# Minibinder variants against a Clostridiaceae MarR-type protein

The binder covered a mostly helical surface of an HTH marR-type domain-containing protein from Clostridiaceae, where exposed hydrophobic side chains lay among acidic ones. The structures and all effects on binding came from computational prediction, and none was measured.

Target sequence: MNEQLINKLISNIVHFYPLFQKEFLDLRIDNNVKEISPLLFRILDEIHIEGNTTVSTLSKRLSISMPNTSRSVNTLIKLGYVDKRQDEVDKRIIHLYLTMKGLDLVENSILEAEKKIFTKFNVLDEKEIKELSDSFYLIRNLLIKARDLNENSKGGL

Starting binder, 90 residues: PTEEMRRIVEQLKEEQFPYMTPDEAEEVMRKVDEVLEGSERGASEEELFVLVQGAMAALRAALKKNGNPMLIRRGDTILYKLFPAVRALQ

Backbone model:
């Protein structure tokens, strides 16, 4: 009984994964600004997520070499999307943050991606949208529950 | 605050506040209220940018233990709608 349920769960996951890639990851956040390459956008987005950061932290987080990270940051500063500020205590630390122009680019790109998702699923009726939404909510909650229970078991060992 | 701003604040509360403590939610709301007050008095675009960034910082602080960067990003996007409610998406 439990084995059949687990096998059905595995089958559902296996069939969902390539569909997830096609339907959701192909709607990745893309910007429409020609001067901003995918690499530059990844750096902008990471600065946004962290609120401020350093070249060293960006290099580690994004797995991009220090020279490439530094050049990309300097390009973003030159284009007006990123500013830098010296740390008030340790003046060797340079903090990077988004300008208003940088924030607008990142947030408008996210809003456009959300519109694409809405357009893709707008062909479903209201009941189907609710069912899809409730299903993701349930999946999230059960994955969190399973993670937390597994972490508690590991912590006991 | 306009009806649109009230709706945006309700969306933020509905989607984000279940993932933070009451004290954290109160701090986020204090920062959000600063944005609403600045908008109501006609604060400059530059001042509103600083206020919105303050609200985003409070949101990040409240949600950092959750470990879900997409939740933080979603909340930032909701807050962004407050800053450029007149011009965003146009």

The binder presented its third and fourth helices to the target. Each variant was made from, and compared with, the parent sequence, meaning the best design up to that point.

## The target's M100 patch and D45 edge

The first variant combined F to L at positions 49 and 83 with R to G at position 87, and its predicted effect on binding was unfavorable. Binder F49 had rested on target T99, M100 and L103, and F83 on M100, while R87 had no stable partner. The variant could not be placed reliably. Smaller leucines may have covered this patch poorly, but no change was isolated.

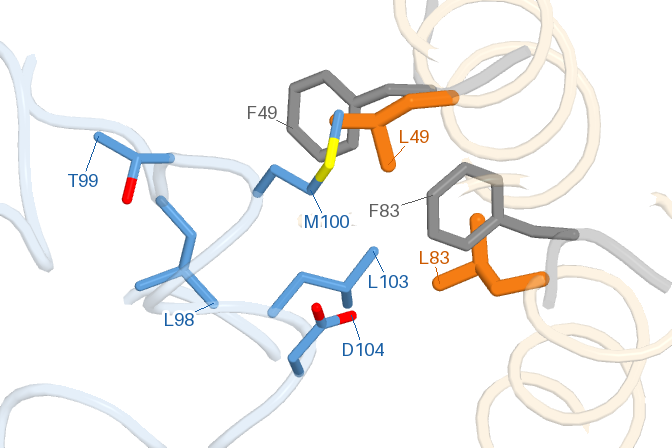
F to L at positions 49 and 83, overlaid on the earlier pose near target T99, M100 and L103, with old side chains gray, new ones orange and target residues blue. Here and below, any dashes link polar atoms that lie close in one sampled model; the description keeps to bonds found in a majority of the models.

With R to I at position 73, the binder was predicted to hold the target far more loosely. The arginine had formed a salt bridge with target D45 while lying against I49 and I110. No dependable pose emerged, plausibly because isoleucine offered neither the reach nor a polar tip for D45.

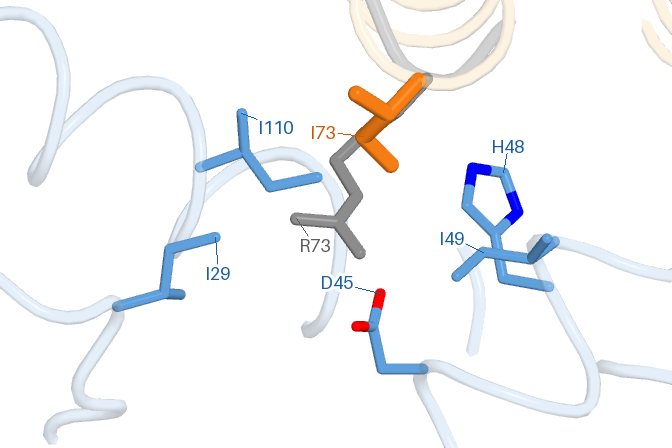
R to I at position 73, overlaid on the earlier pose near target D45, I49 and I110.

For F to Y at position 49 with R to E at position 74, predicted affinity decreased. The pose was again uncertain. Tyrosine brought a hydroxyl to a largely nonpolar patch, and glutamate put a like charge where binder R74 had paired with target E114. Either could have been responsible.

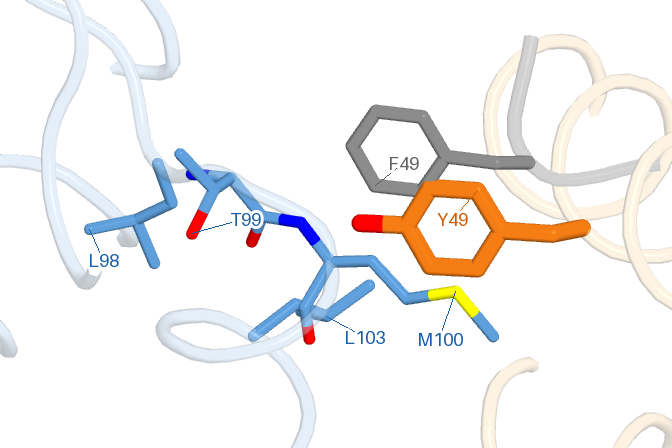
F to Y at position 49, beside target T99, M100 and L103.

## The binder loop and the rim around target H48

Once N to D at position 68 was in the sequence, predicted affinity was higher, and this variant became the parent sequence. Neither side chain at this loop position made a lasting contact, although binder R60 newly leaned against target E50. The contacts offered no clear explanation for the gain.

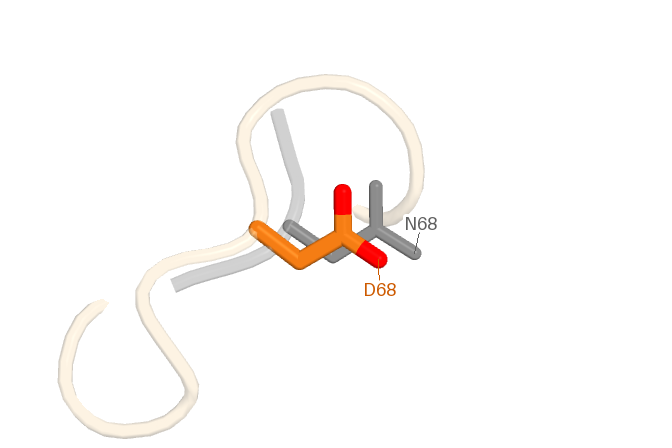
N to D at position 68, with no target residue near enough to be drawn.

R to Q at position 73 and D to Q at position 76 together made modelled binding stronger, and both were carried forward. Binder Q73 hydrogen-bonded to target D45 in place of the salt bridge and lay against I49 and I110. Binder D76 had sat on target H48, close to the like charge of E107; Q76 removed that charge and hydrogen-bonded to H48, including its backbone. Binder M56 and P69 gained contact with target H48 and I49, respectively, while R60 lost its backbone hydrogen bonds. Relief of repulsion was a plausible cause, though the changes were not separated.

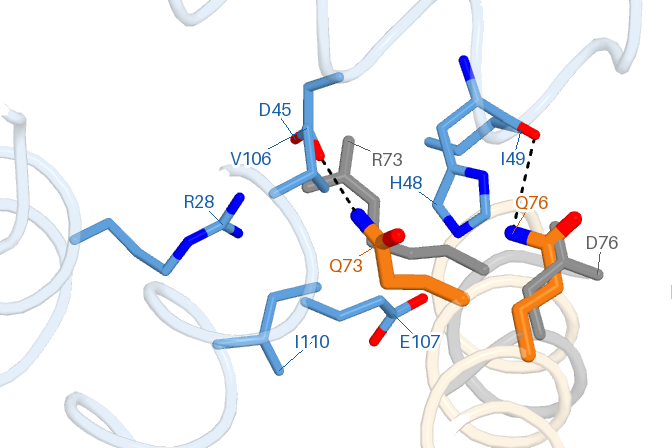
R to Q at position 73 and D to Q at position 76, near target D45, H48, I49 and E107.

As a result of N to L at position 66, Q to R at position 73 and Q to L at position 76, predicted affinity rose, and all three entered the parent sequence. Binder R73 recovered its salt bridge with target D45, and R60 its hydrogen bonds to the backbone of target H48 and I49. L76 rested on H48 without glutamine's hydrogen bonds, suggesting that an uncharged packing residue sufficed there. Position 66 had no persistent contact before or after, and individual contributions remained unresolved.

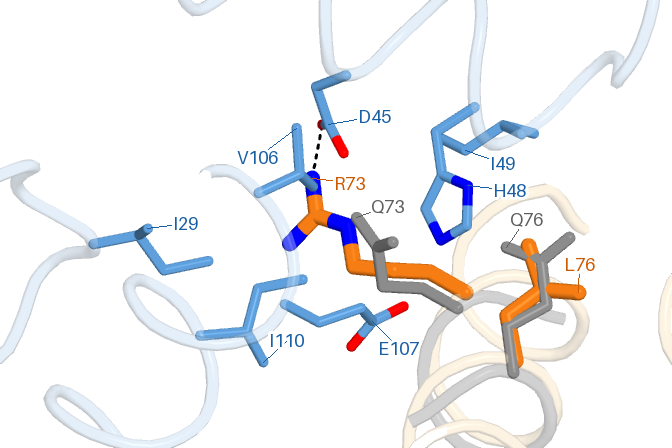
Q to R at position 73 and Q to L at position 76, near target D45, H48, I49 and I110.

R to H at position 60 was computed to be unfavorable for binding. Arginine had hydrogen-bonded to the backbone of target H48 and I49 and touched G51. Histidine bonded instead to the backbone of I49 and E50, and rested on E50. Arginine's long, charged side chain, with several hydrogen-bond donors, probably suited the exposed carbonyls better.

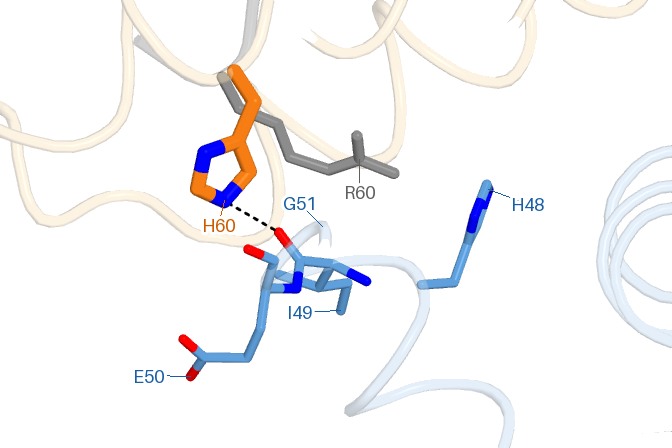
R to H at position 60, beside target H48, I49, E50 and G51.

## The target face from M100 to E114 and its margins

With Y to H at position 80, the binder was expected to bind more loosely. Tyrosine had spanned target L103, D104, E107 and L111. Histidine kept the hydrogen bond to D104 but packed only against L103 and E107, suggesting that the larger ring mattered beyond that bond. Also lost were the contacts of binder M56 with target H48 and binder T77 with target L111, along with a salt bridge that binder D68 had by then formed with target R140.

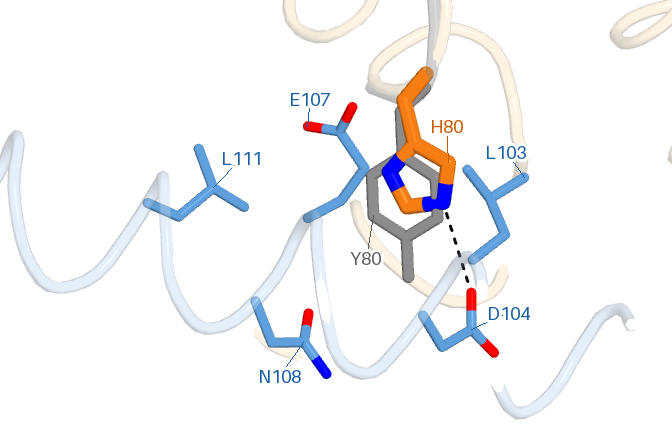
Y to H at position 80, among target L103, D104, E107 and L111.

For E to G at position 45, R to L at position 74 and R to K at position 87, predicted affinity fell sharply. In the parent sequence, binder E45 lay on target M100, while R74 and R87 formed salt bridges with target E114 and D104. Each replacement only grazed its partner, even the still positive lysine. New contacts from binder P18 to target I144 and R147 apparently did not offset the combined losses.

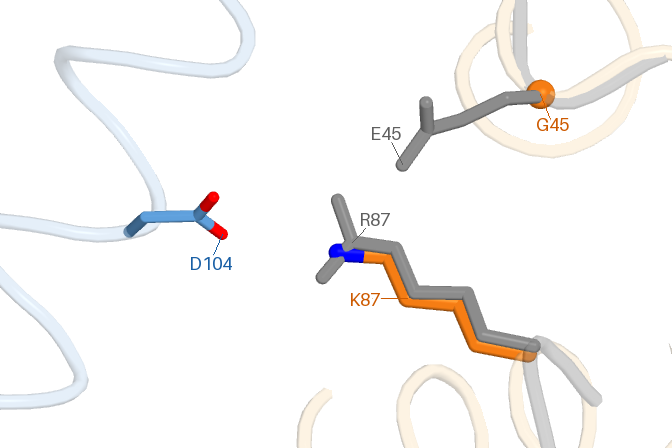
R to K at position 87 and E to G at position 45, with the old binder overlaid on the new pose and target D104 drawn.

Once R to Q at position 60 was introduced, computed affinity was much lower. Glutamine retained the hydrogen bond to the backbone of target H48 but lost I49 and G51. Binder M56, T77 and Y80 also lost contact with target H48, I110 and L111, respectively. As with histidine, a shorter side chain seemed unable to anchor this rim as arginine had.

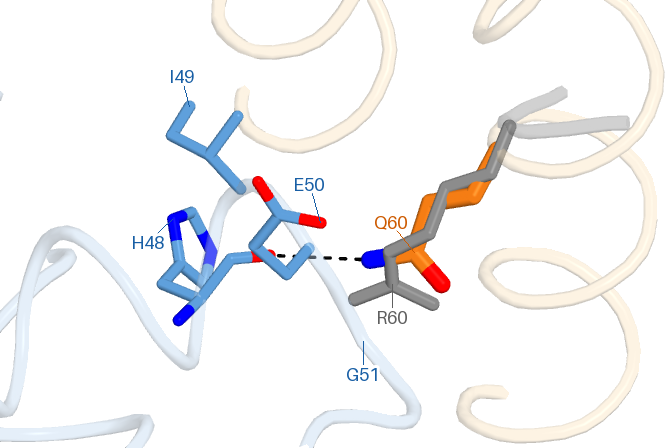
R to Q at position 60, beside target H48, I49, E50 and G51.

E to M at position 45, E to S at position 46 and D to R at position 68 made predicted binding far weaker. The binder shifted, so that positions 45 and 46 left target M100, with M45 settling on target R85 and S46 brushing E88. Binder R68 lost the salt bridge with target R140 and may have been repelled by it, though the charge reversal was not tested alone.

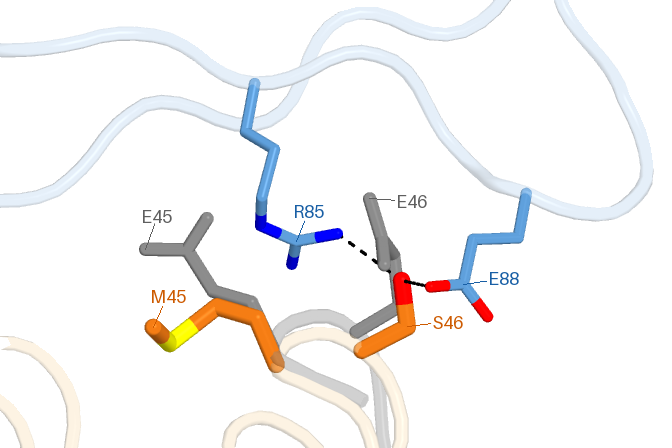
E to M at position 45 and E to S at position 46, with the old binder overlaid on the new pose near target R85 and E88.

## Across the interface, from target D45 to L111

As a result of M to N at position 56, R to Y at position 73 and K to S at position 81, much predicted affinity was lost. Binder M56 had lain across target H48 and L103, whereas K81 had scarcely reached L111 and E114. No reliable pose remained. Losing methionine's nonpolar packing or arginine's pairing with target D45 could each have contributed.

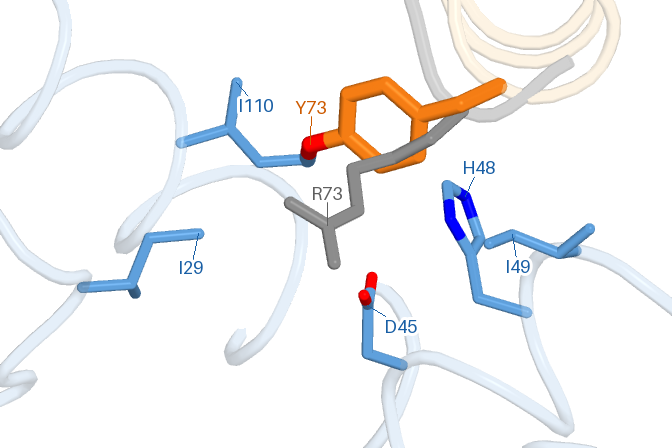
R to Y at position 73, near target D45, I49 and I110.

E to R at position 46 was predicted to be roughly neutral for binding, and the parent sequence was retained. Both side chains made only glancing contact with target M100, consistent with a peripheral position where charge mattered little.

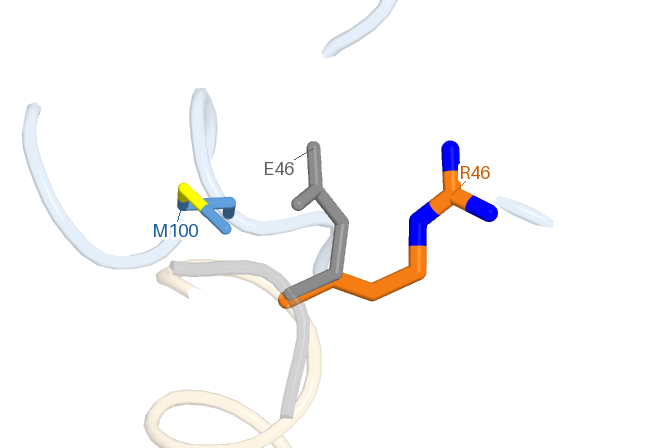
E to R at position 46, beside target M100.

With F to Y at position 49, R to Q at position 73 and Y to I at position 80, the binder was modelled as binding far more loosely. Binder Y49 kept only target M100, and I80 lost target D104 and L111. Binder Q73 still lay against target I49 and I110 but made no bond to D45. Because glutamine had appeared there in an improved variant, the thinner packing at positions 49 and 80 may have mattered more.

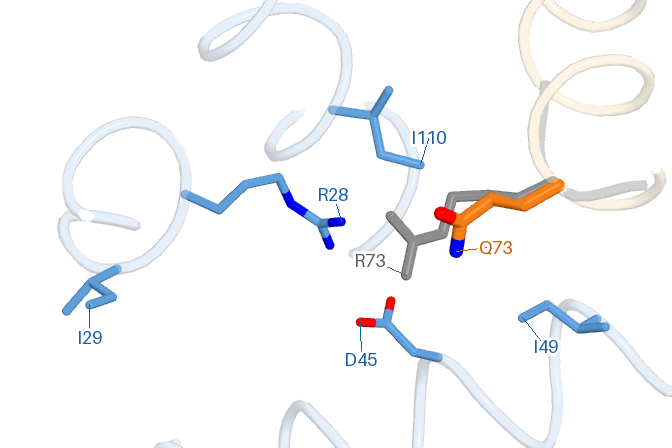
R to Q at position 73, near target D45, I49 and I110.

For R to N at position 73 alone, predicted affinity dropped steeply, and the binder could not be positioned with confidence. Asparagine, though polar, was probably too short to reach target D45 while covering I49 and I110, as arginine and, in one setting, glutamine had done.

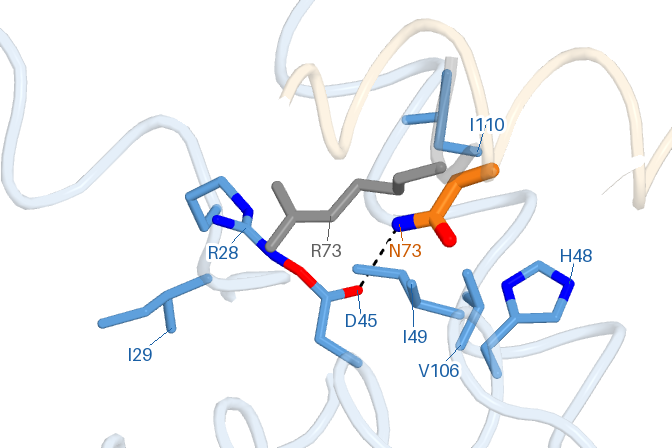
R to N at position 73, near target D45, H48, I49 and I110.

Once E to Y at position 46, F to I at position 49 and Y to S at position 80 were present, expected affinity was far lower. The pose moved, leaving binder Y46 without a stable partner and I49 only skimming target M100. Binder S80 hydrogen-bonded to target E107 but gave up L103, D104 and L111, and M56 lost its packing. Removing both central aromatic rings likely unseated the binder.

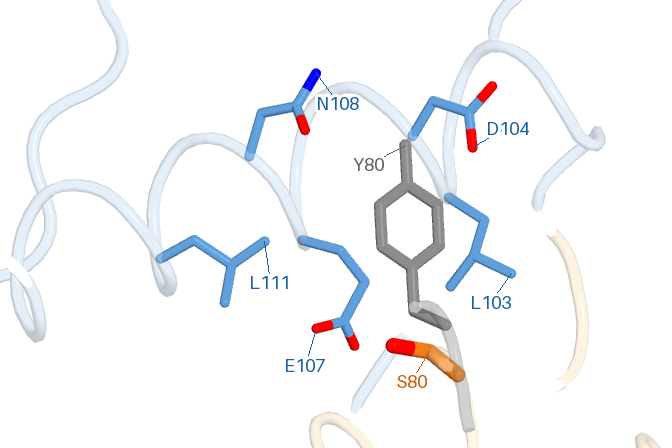
Y to S at position 80, among target L103, D104, E107 and L111.

Y to E at position 80 with R to D at position 87 made predicted binding much weaker. No trustworthy pose was found. Both changes placed acids where the binder had bonded to target D104, so repulsion was a likely factor, alongside the loss of tyrosine's packing.

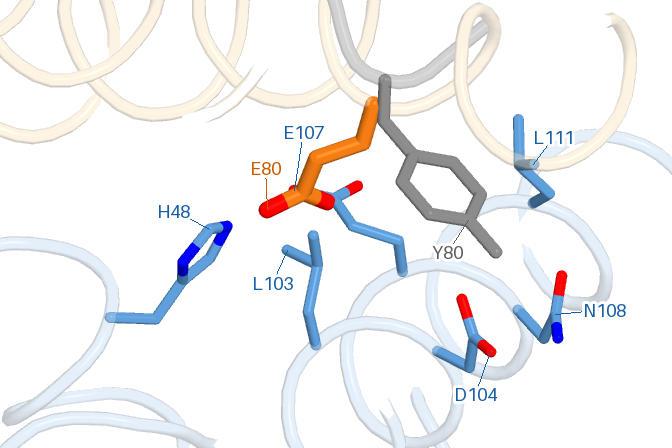
Y to E at position 80, overlaid on the earlier pose near target L103, D104, E107 and L111.

## The interface as a whole

The best design differed from the start by N to L at position 66, N to D at position 68 and D to L at position 76. It had a confidently modelled interface and was predicted to bind far better than the starting binder.

Final binder: PTEEMRRIVEQLKEEQFPYMTPDEAEEVMRKVDEVLEGSERGASEEELFVLVQGAMAALRAALKKLGDPMLIRRGLTILYKLFPAVRALQ

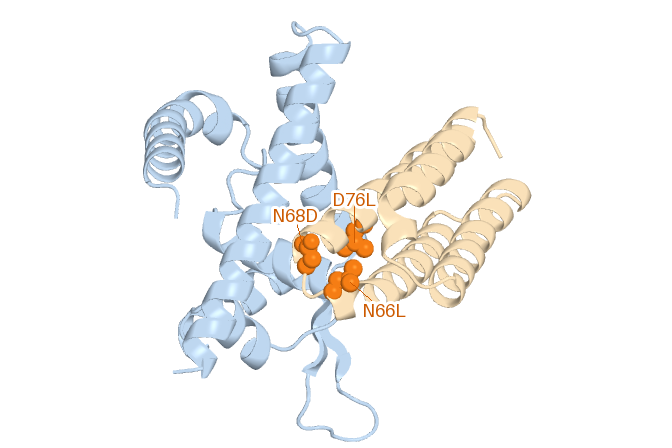
The final complex, with the target pale blue, the binder pale orange and the side chains that differ from the start shown as orange spheres.

The predictions favored a packed center with complementary charges around it. Single changes gave the clearest support to binder R60 at the backbone of target H48 and I49, a long, polar-tipped residue at position 73 (preferably arginine) facing target D45, and Y80 spanning target L103 to L111. Aspartate was favored at binder position 68, where it eventually paired with target R140.

Combined changes suggested keeping binder F49, M56 and F83 over the target's M100 and L103 patch, an uncharged residue at position 76 on target H48, and R74 and R87 opposite target E114 and D104. Binder T77, which hydrogen-bonded to target E107, was never varied, and position 46 tolerated a charge reversal. The predictions disfavored shorter side chains at binder positions 60 and 80, isoleucine or asparagine at position 73 and, less certainly, acidic residues facing target D104, E107 or E114.